# A nanobody against Nesterenkonia immunity protein 10, swap by swap

The target is immunity protein 10 of a polymorphic toxin system from Nesterenkonia; immunity proteins protect bacteria from toxins. The sequence used may be one domain of it. Everything below about structure and binding was inferred by computation, not observed in an experiment.

Target: MEALFSRHYVEWGDYEEVDDEVSRFFVVMGNFDCHGLQYRVEETQDEVAVAVITGTREGVNECTEEAVLGAIDVELENPVGVRDVVDLSQRL

Starting nanobody: QVQLQESGGGLVQPGGSLRLSCAASGTDFSKNVMGWYRQAPGKERELVASIFSNGNTYYAESVEGRFTISRDNVKNTLYLQMNSLKPEDTAMYYCRDENTRSWGQGTQVTVSS

Numbering is sequential along each chain. In the starting model, the nanobody lay against target strands carrying F26, V27, V28, A67, V68 and L69, and beside a turn at G13 and D14. Its framework residue L47 packed on V28, V68 and L69 and paired backbone to backbone with A67. From CDR1, V33 packed on the target's D14, F26 and L69. From CDR2, F52 covered G13, D14 and L69, S53 hydrogen-bonded to D14 through both backbone and side chain, and Y58 packed on V28. From CDR3, E98 packed on F26 and L69, N99 hydrogen-bonded to E16, and R101 sat close to R24, a like charge.

Each mutant was compared with the best design so far, the template. A mutant predicted to be better became the new template; otherwise the old one was kept.

## V33W and E98F

My guess is that V33W with E98F weakened binding badly. In the template, both residues packed on the target's F26 and L69, and V33 also touched D14. The mutant had no reliable placement on the target, so its new contacts can't be read. Two much larger aromatic side chains may simply have been too bulky here, though the swaps were not separated.

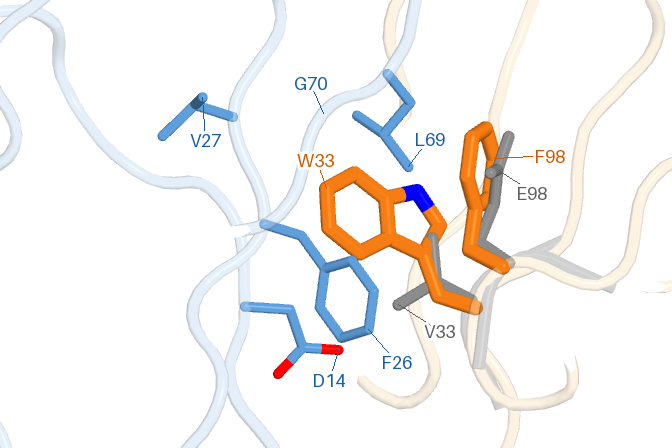
V33W and E98F laid onto the earlier design's pose, with old side chains gray, new ones orange, and target residues D14, F26, V27, L69 and G70 blue. Only one of the repeated predictions is pictured each time, with dashes for its possible hydrogen bonds; only those that persist from model to model count as bonds in the text.

## V33P, S50G and S53R

The mutant carrying V33P, S50G and S53R looked, by prediction, like a far worse binder than the template. P33 kept F26 but lost the target's D14 and L69. R53 kept only its backbone hydrogen bond to D14, losing the one from the serine side chain. Residue 50 hardly met L69 before or after. The smaller contact set at 33 may have contributed, but three swaps came together.

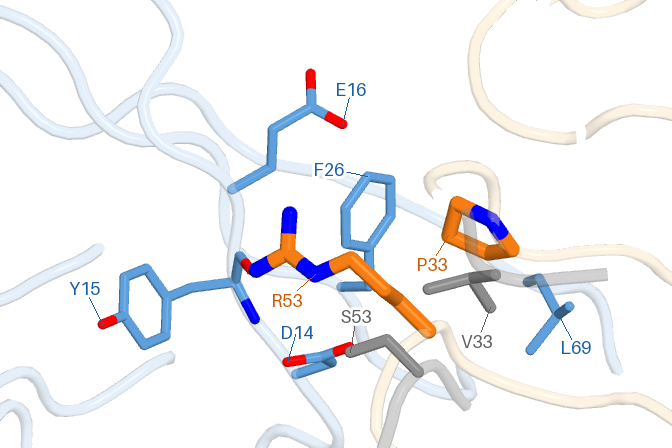
Close-up of V33P and S53R, with target residues D14, Y15, E16, F26 and L69.

## S50L, F52V and R101E

For S50L, F52V and R101E together, the predicted interface was likely far worse than the template's. F52 had been a broad CDR2 contact, covering the target's G13, D14 and L69, while S50 only brushed L69 and R101 faced R24. The mutant's placement was unreliable. Valine is smaller than phenylalanine and offers less surface, a plausible part of the loss but not an isolated one.

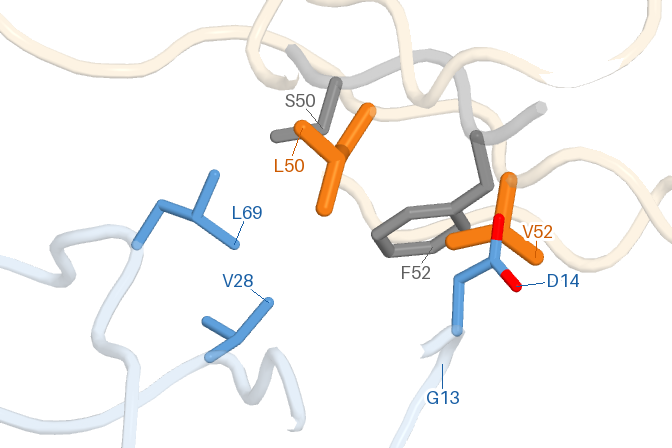
Close-up of S50L and F52V, with target residues G13, D14, V28 and L69.

## N99F and R101F

When N99F and R101F were modelled, the complex was strongly destabilized. N99 had hydrogen-bonded to the target's E16 and packed on E16 and F26; R101 had sat near R24. Phenylalanine cannot replace the polar side-chain bond to E16, which may have mattered. Removing the arginine's like charge brought no visible rescue, and the mutant had no dependable pose.

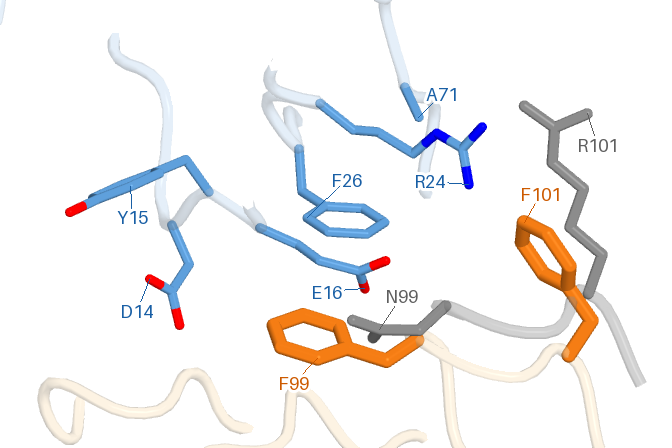
Close-up of N99F and R101F, with target residues D14, Y15, E16, R24, F26 and A71.

## F52W and Y58D

Upon F52W and Y58D, the complex was predicted to form less readily. W52 kept every target contact of F52 and added F26, V27 and V28, so contact alone would have suggested a gain. D58 still touched V28, but V33 lost L69. A charged aspartate against a greasy valine is a likely cost, although the pair doesn't show which swap was responsible.

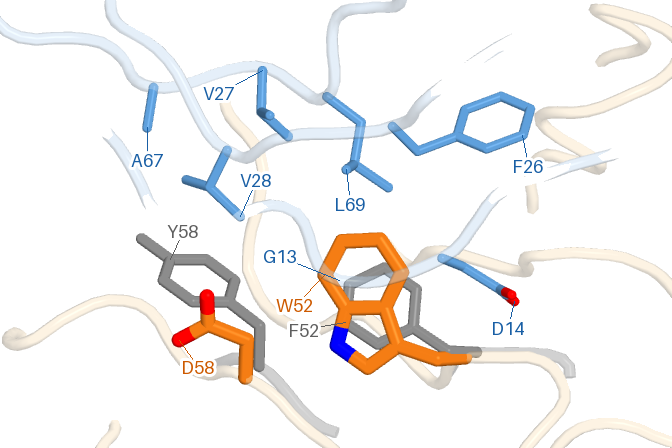
Close-up of F52W and Y58D, with target residues G13, D14, F26, V27, V28, A67 and L69.

## N54G and Y58E

My guess is that N54G with Y58E weakened binding severely. N54 had only grazed the target's G13 and D14, whereas Y58 packed on V28. As with aspartate, a glutamate at 58 would place charge beside a hydrophobic residue, which probably didn't help. Glycine also removed the whole asparagine side chain. The mutant's pose was too uncertain to apportion the loss.

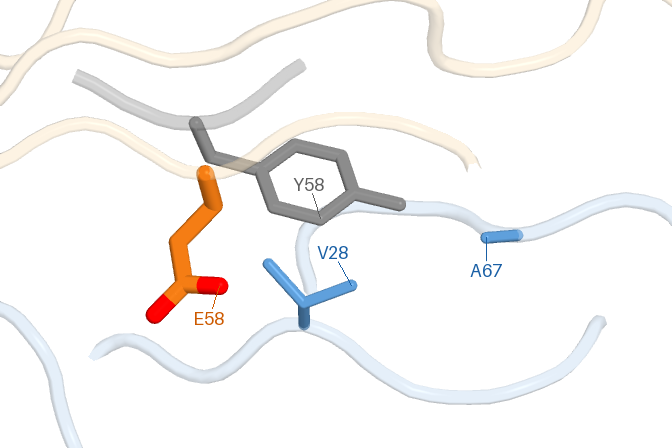
Close-up of Y58E, with target residues V28 and A67.

## S53V and Y58F

The S53V and Y58F mutant looked, by prediction, like a worse binder than the template. V53 kept the backbone hydrogen bond to the target's D14 but could not make the serine's side-chain bond, a reasonable partial explanation. F58 still packed on V28. Nearby, N54 gained a side-chain bond to the backbone of G13, while V33 lost D14 and L69.

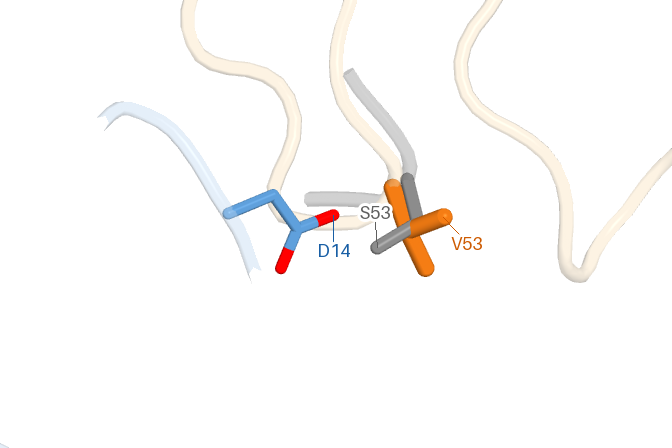
Close-up of S53V, with target residue D14.

## S53P

For S53P alone, the predicted interface was likely far worse than the template's. S53 had bonded to the target's D14 through backbone and side chain. Proline has no backbone NH and no polar side chain, so it probably could not reproduce that pairing. The mutant did not settle into a trustworthy pose, so its contacts offer no further test.

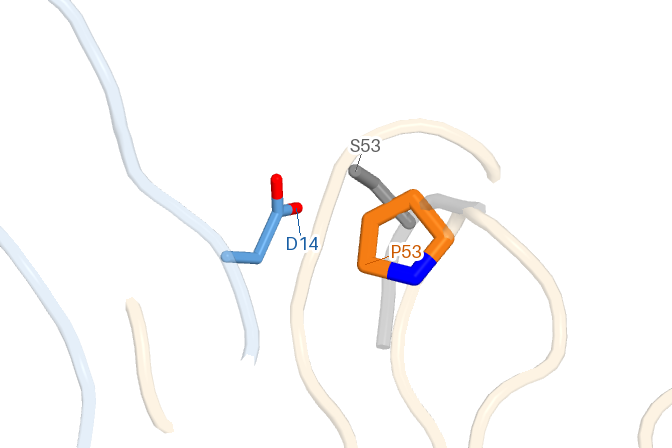
Close-up of S53P, with target residue D14.

## S53W

When S53W was modelled, the complex was strongly destabilized. The same serine, with its two kinds of hydrogen bond to the target's D14, was replaced by a very large aromatic. Tryptophan's bulk is the likeliest problem in a place occupied by a small polar residue, but again no reliable pose emerged to show it.

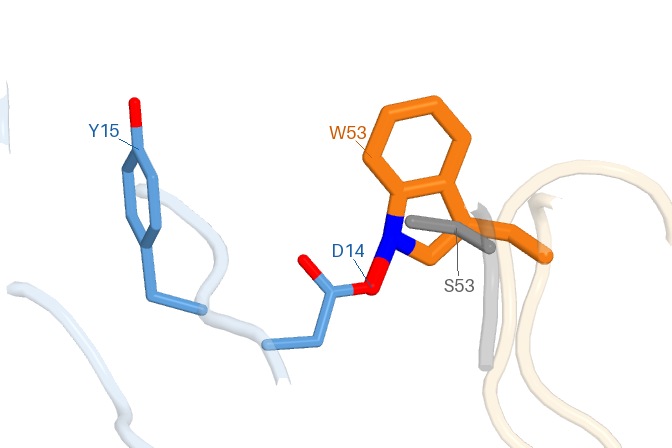
Close-up of S53W, with target residues D14 and Y15.

## S50V

Upon S50V, the complex was predicted to form more readily. This was a single swap, so the gain belongs to it, yet the contacts don't explain it: S50 had barely reached the target's L69, V50 made no lasting contact, and V33 even lost L69. S50V was carried forward, and the template now had valine at 50.

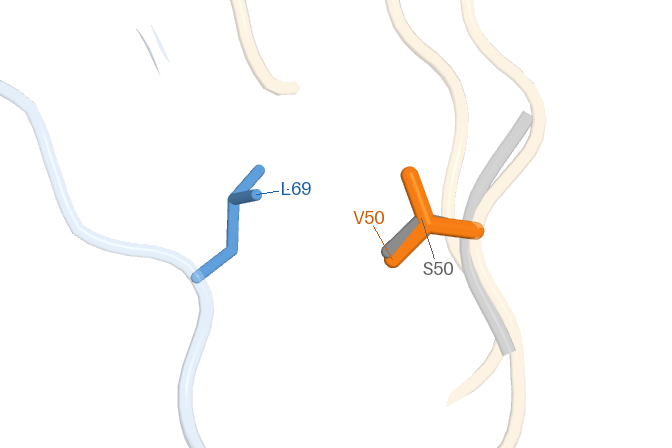
Close-up of S50V, with target residue L69.

## V50S and R101E

My guess is that V50S with R101E weakened binding. V50S undid the swap just adopted, so this mutant was the starting design plus R101E. S50 again only grazed the target's L69. Opposite charges should attract, yet E101 made no steady contact with R24, and the change brought no evident compensation for losing V50.

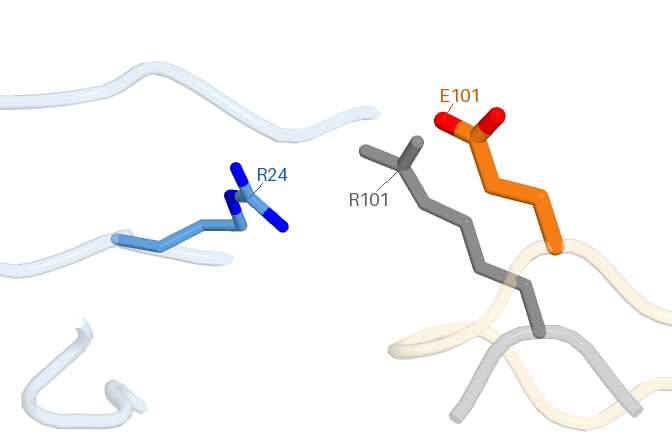
Close-up of R101E, with target residue R24.

## S53G, N54S and N99L

The S53G, N54S and N99L mutant looked, by prediction, like a worse binder than the template. S54 took over the backbone and side-chain hydrogen bonds to the target's D14 that S53 had made, while G53 barely touched it. In CDR3, L99 lost the bond to E16, which a nonpolar side chain cannot make. That loss may have outweighed the rescue at 54, but the swaps were not tested apart.

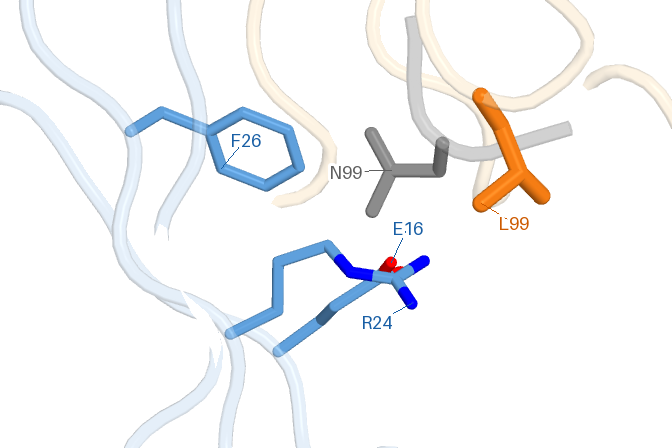
Close-up of N99L, with target residues E16, R24 and F26.

## V50S, T100S and R101E

For V50S, T100S and R101E, the predicted interface was likely worse than the template's. Position 100 had no steady contact with the target as threonine or as serine. E101 again failed to engage R24, and S50 returned to a faint touch on L69. The result fits a cost from losing V50, though R101E was present here too.

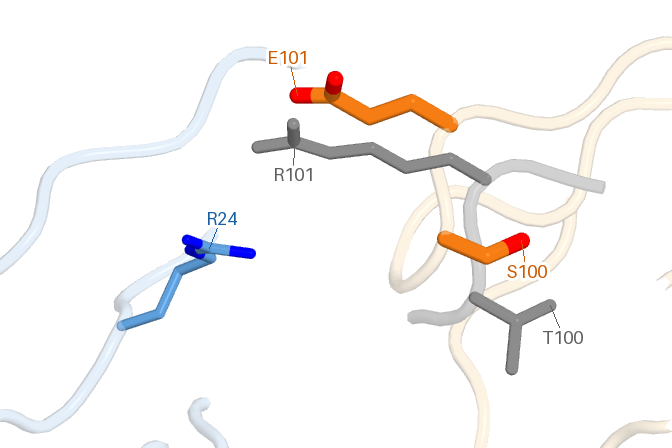
Close-up of T100S and R101E, with target residue R24.

## S30R, V33I and S53P

When S30R, V33I and S53P were modelled together, the complex was stabilized. I33 packed on the target's F26 and L69, giving up D14. P53 barely touched D14, but N54 now bonded to D14 through its backbone and to the backbone of G13 through its side chain. R30 touched nothing steadily, and N99 lost E16. The new bonds at 54 may have offset those lost at 53.

S53P had looked poor alone, so its effect seems to depend on its surroundings. All three swaps entered the template, which already held V50.

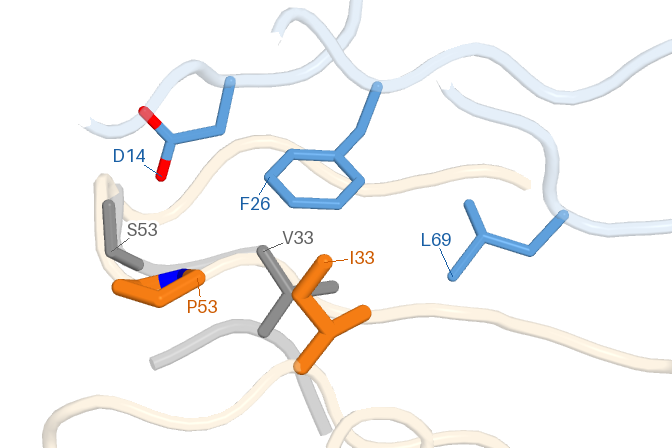
Close-up of V33I and S53P, with target residues D14, F26 and L69.

## F52Q, N56T and E98I

Upon F52Q, N56T and E98I, the complex was predicted to form far less readily. In the template, F52 packed on the target's G13, D14, F26 and L69, N56 bonded through its side chain to the backbone of G13, and E98 packed on L69. Polar glutamine is a poor substitute for an aromatic against F26 and L69, a likely contributor. With no dependable pose, the three effects can't be divided.

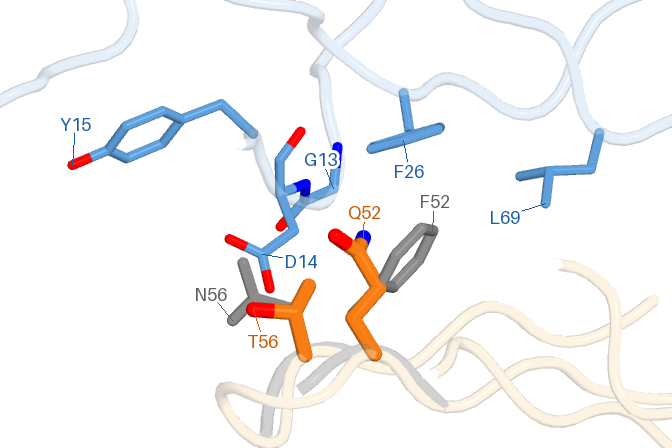
F52Q and N56T laid onto the earlier design's pose, with target residues G13, D14, Y15, F26 and L69.

## N56Y

My guess is that N56Y, on its own, weakened binding severely. The asparagine's side-chain bond to the backbone of the target's G13 disappeared, and Y56 merely grazed E11 and G13. N54 also lost its bonds to D14. P53 gained D14 and Y58 gained A67, but these did not compensate. Tyrosine's size probably disturbed this tightly packed turn.

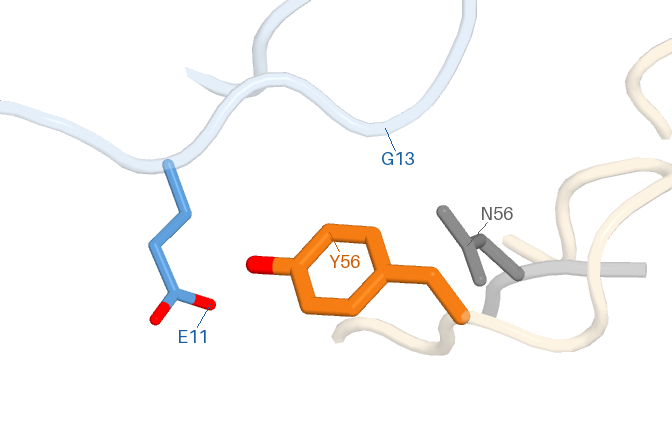
Close-up of N56Y, with target residues E11 and G13.

## Y58L and N99A

The Y58L and N99A mutant looked, by prediction, like a better binder than the template. Y58 had packed only on the target's V28; L58 reached E11, G13, V27 and V28. Residue 99 had no steady contact before or after. A nonpolar leucine suits the two valines, a plausible source of the gain, though N99A was not tested separately. I33 and F52 each lost L69, while E44 and E46 packed on E66. Both swaps were carried forward.

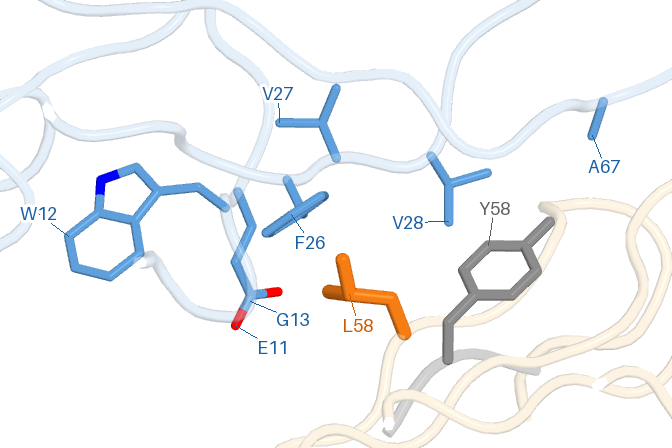
Close-up of Y58L, with target residues E11, W12, G13, F26, V27, V28 and A67.

## V50W and P53Y

For V50W with P53Y, the predicted interface was likely far worse than the template's. V50 now packed on the target's L69, and P53 lightly touched D14. Both replacements are large aromatics, and crowding is the simplest inference. The mutant had no reliable pose, and neither swap was isolated.

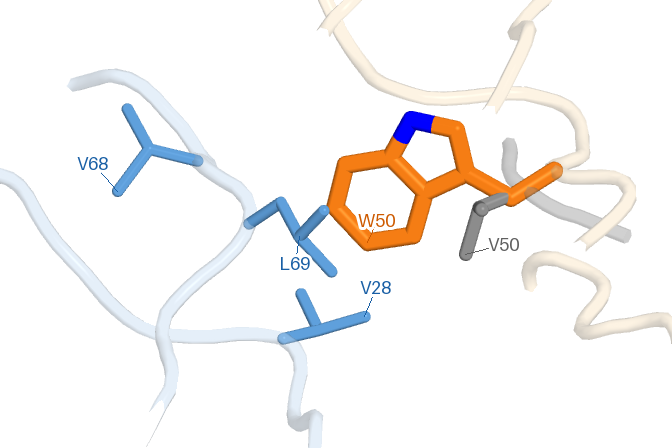
Close-up of V50W, with target residues V28, V68 and L69.

## The final design

The best design was therefore the template carrying S30R, V33I, S50V, S53P, Y58L and N99A. It was predicted to bind far better than the starting nanobody, with a confidently modelled interface.

Final nanobody: QVQLQESGGGLVQPGGSLRLSCAASGTDFRKNIMGWYRQAPGKERELVAVIFPNGNTLYAESVEGRFTISRDNVKNTLYLQMNSLKPEDTAMYYCRDEATRSWGQGTQVTVSS

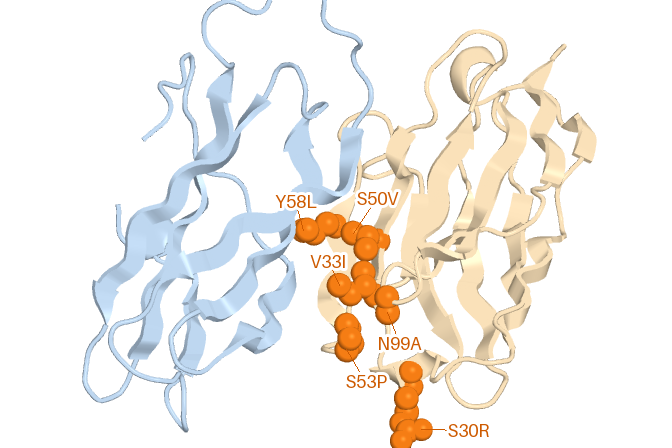
The whole final complex, with the target pale blue, the binder pale orange, and side chains that differ from the start shown as orange spheres.

## What this target wants from a binder

The predictions favor a nonpolar center flanked by a precise polar grip. The binder's L47, never varied, lies on the target's V28, A67, V68 and L69 and pairs with A67's backbone. Beside it, position 50 favors valine: the swap from serine helped alone, while leucine and tryptophan appeared only in losing combinations. Position 33 seems to accept isoleucine against F26, but tryptophan and proline fared badly in company.

F52 is best kept, since valine, tryptophan and glutamine all appeared in weaker mutants, even where tryptophan gained contacts. At 58, leucine against V27 and V28 came with a gain, while the acidic residues came with losses. Phenylalanine also lost, alongside S53V, so being nonpolar may not be enough.

Around the target's G13 and D14, the predictions favor asparagine at 54 and 56. N56 has the clearer case, because N56Y was damaging by itself. Position 53 depends on context: proline hurt alone but belongs to the final design, where N54 holds D14. Tryptophan there is best avoided.

CDR3 offers less certain lessons. E98 packs on L69, and its phenylalanine and isoleucine replacements both lost in combinations. N99 bonded to E16 at first, but alanine was tolerated once that contact had gone. R101E never gained a steady hold on R24, a reminder that complementary charge on paper is not a contact.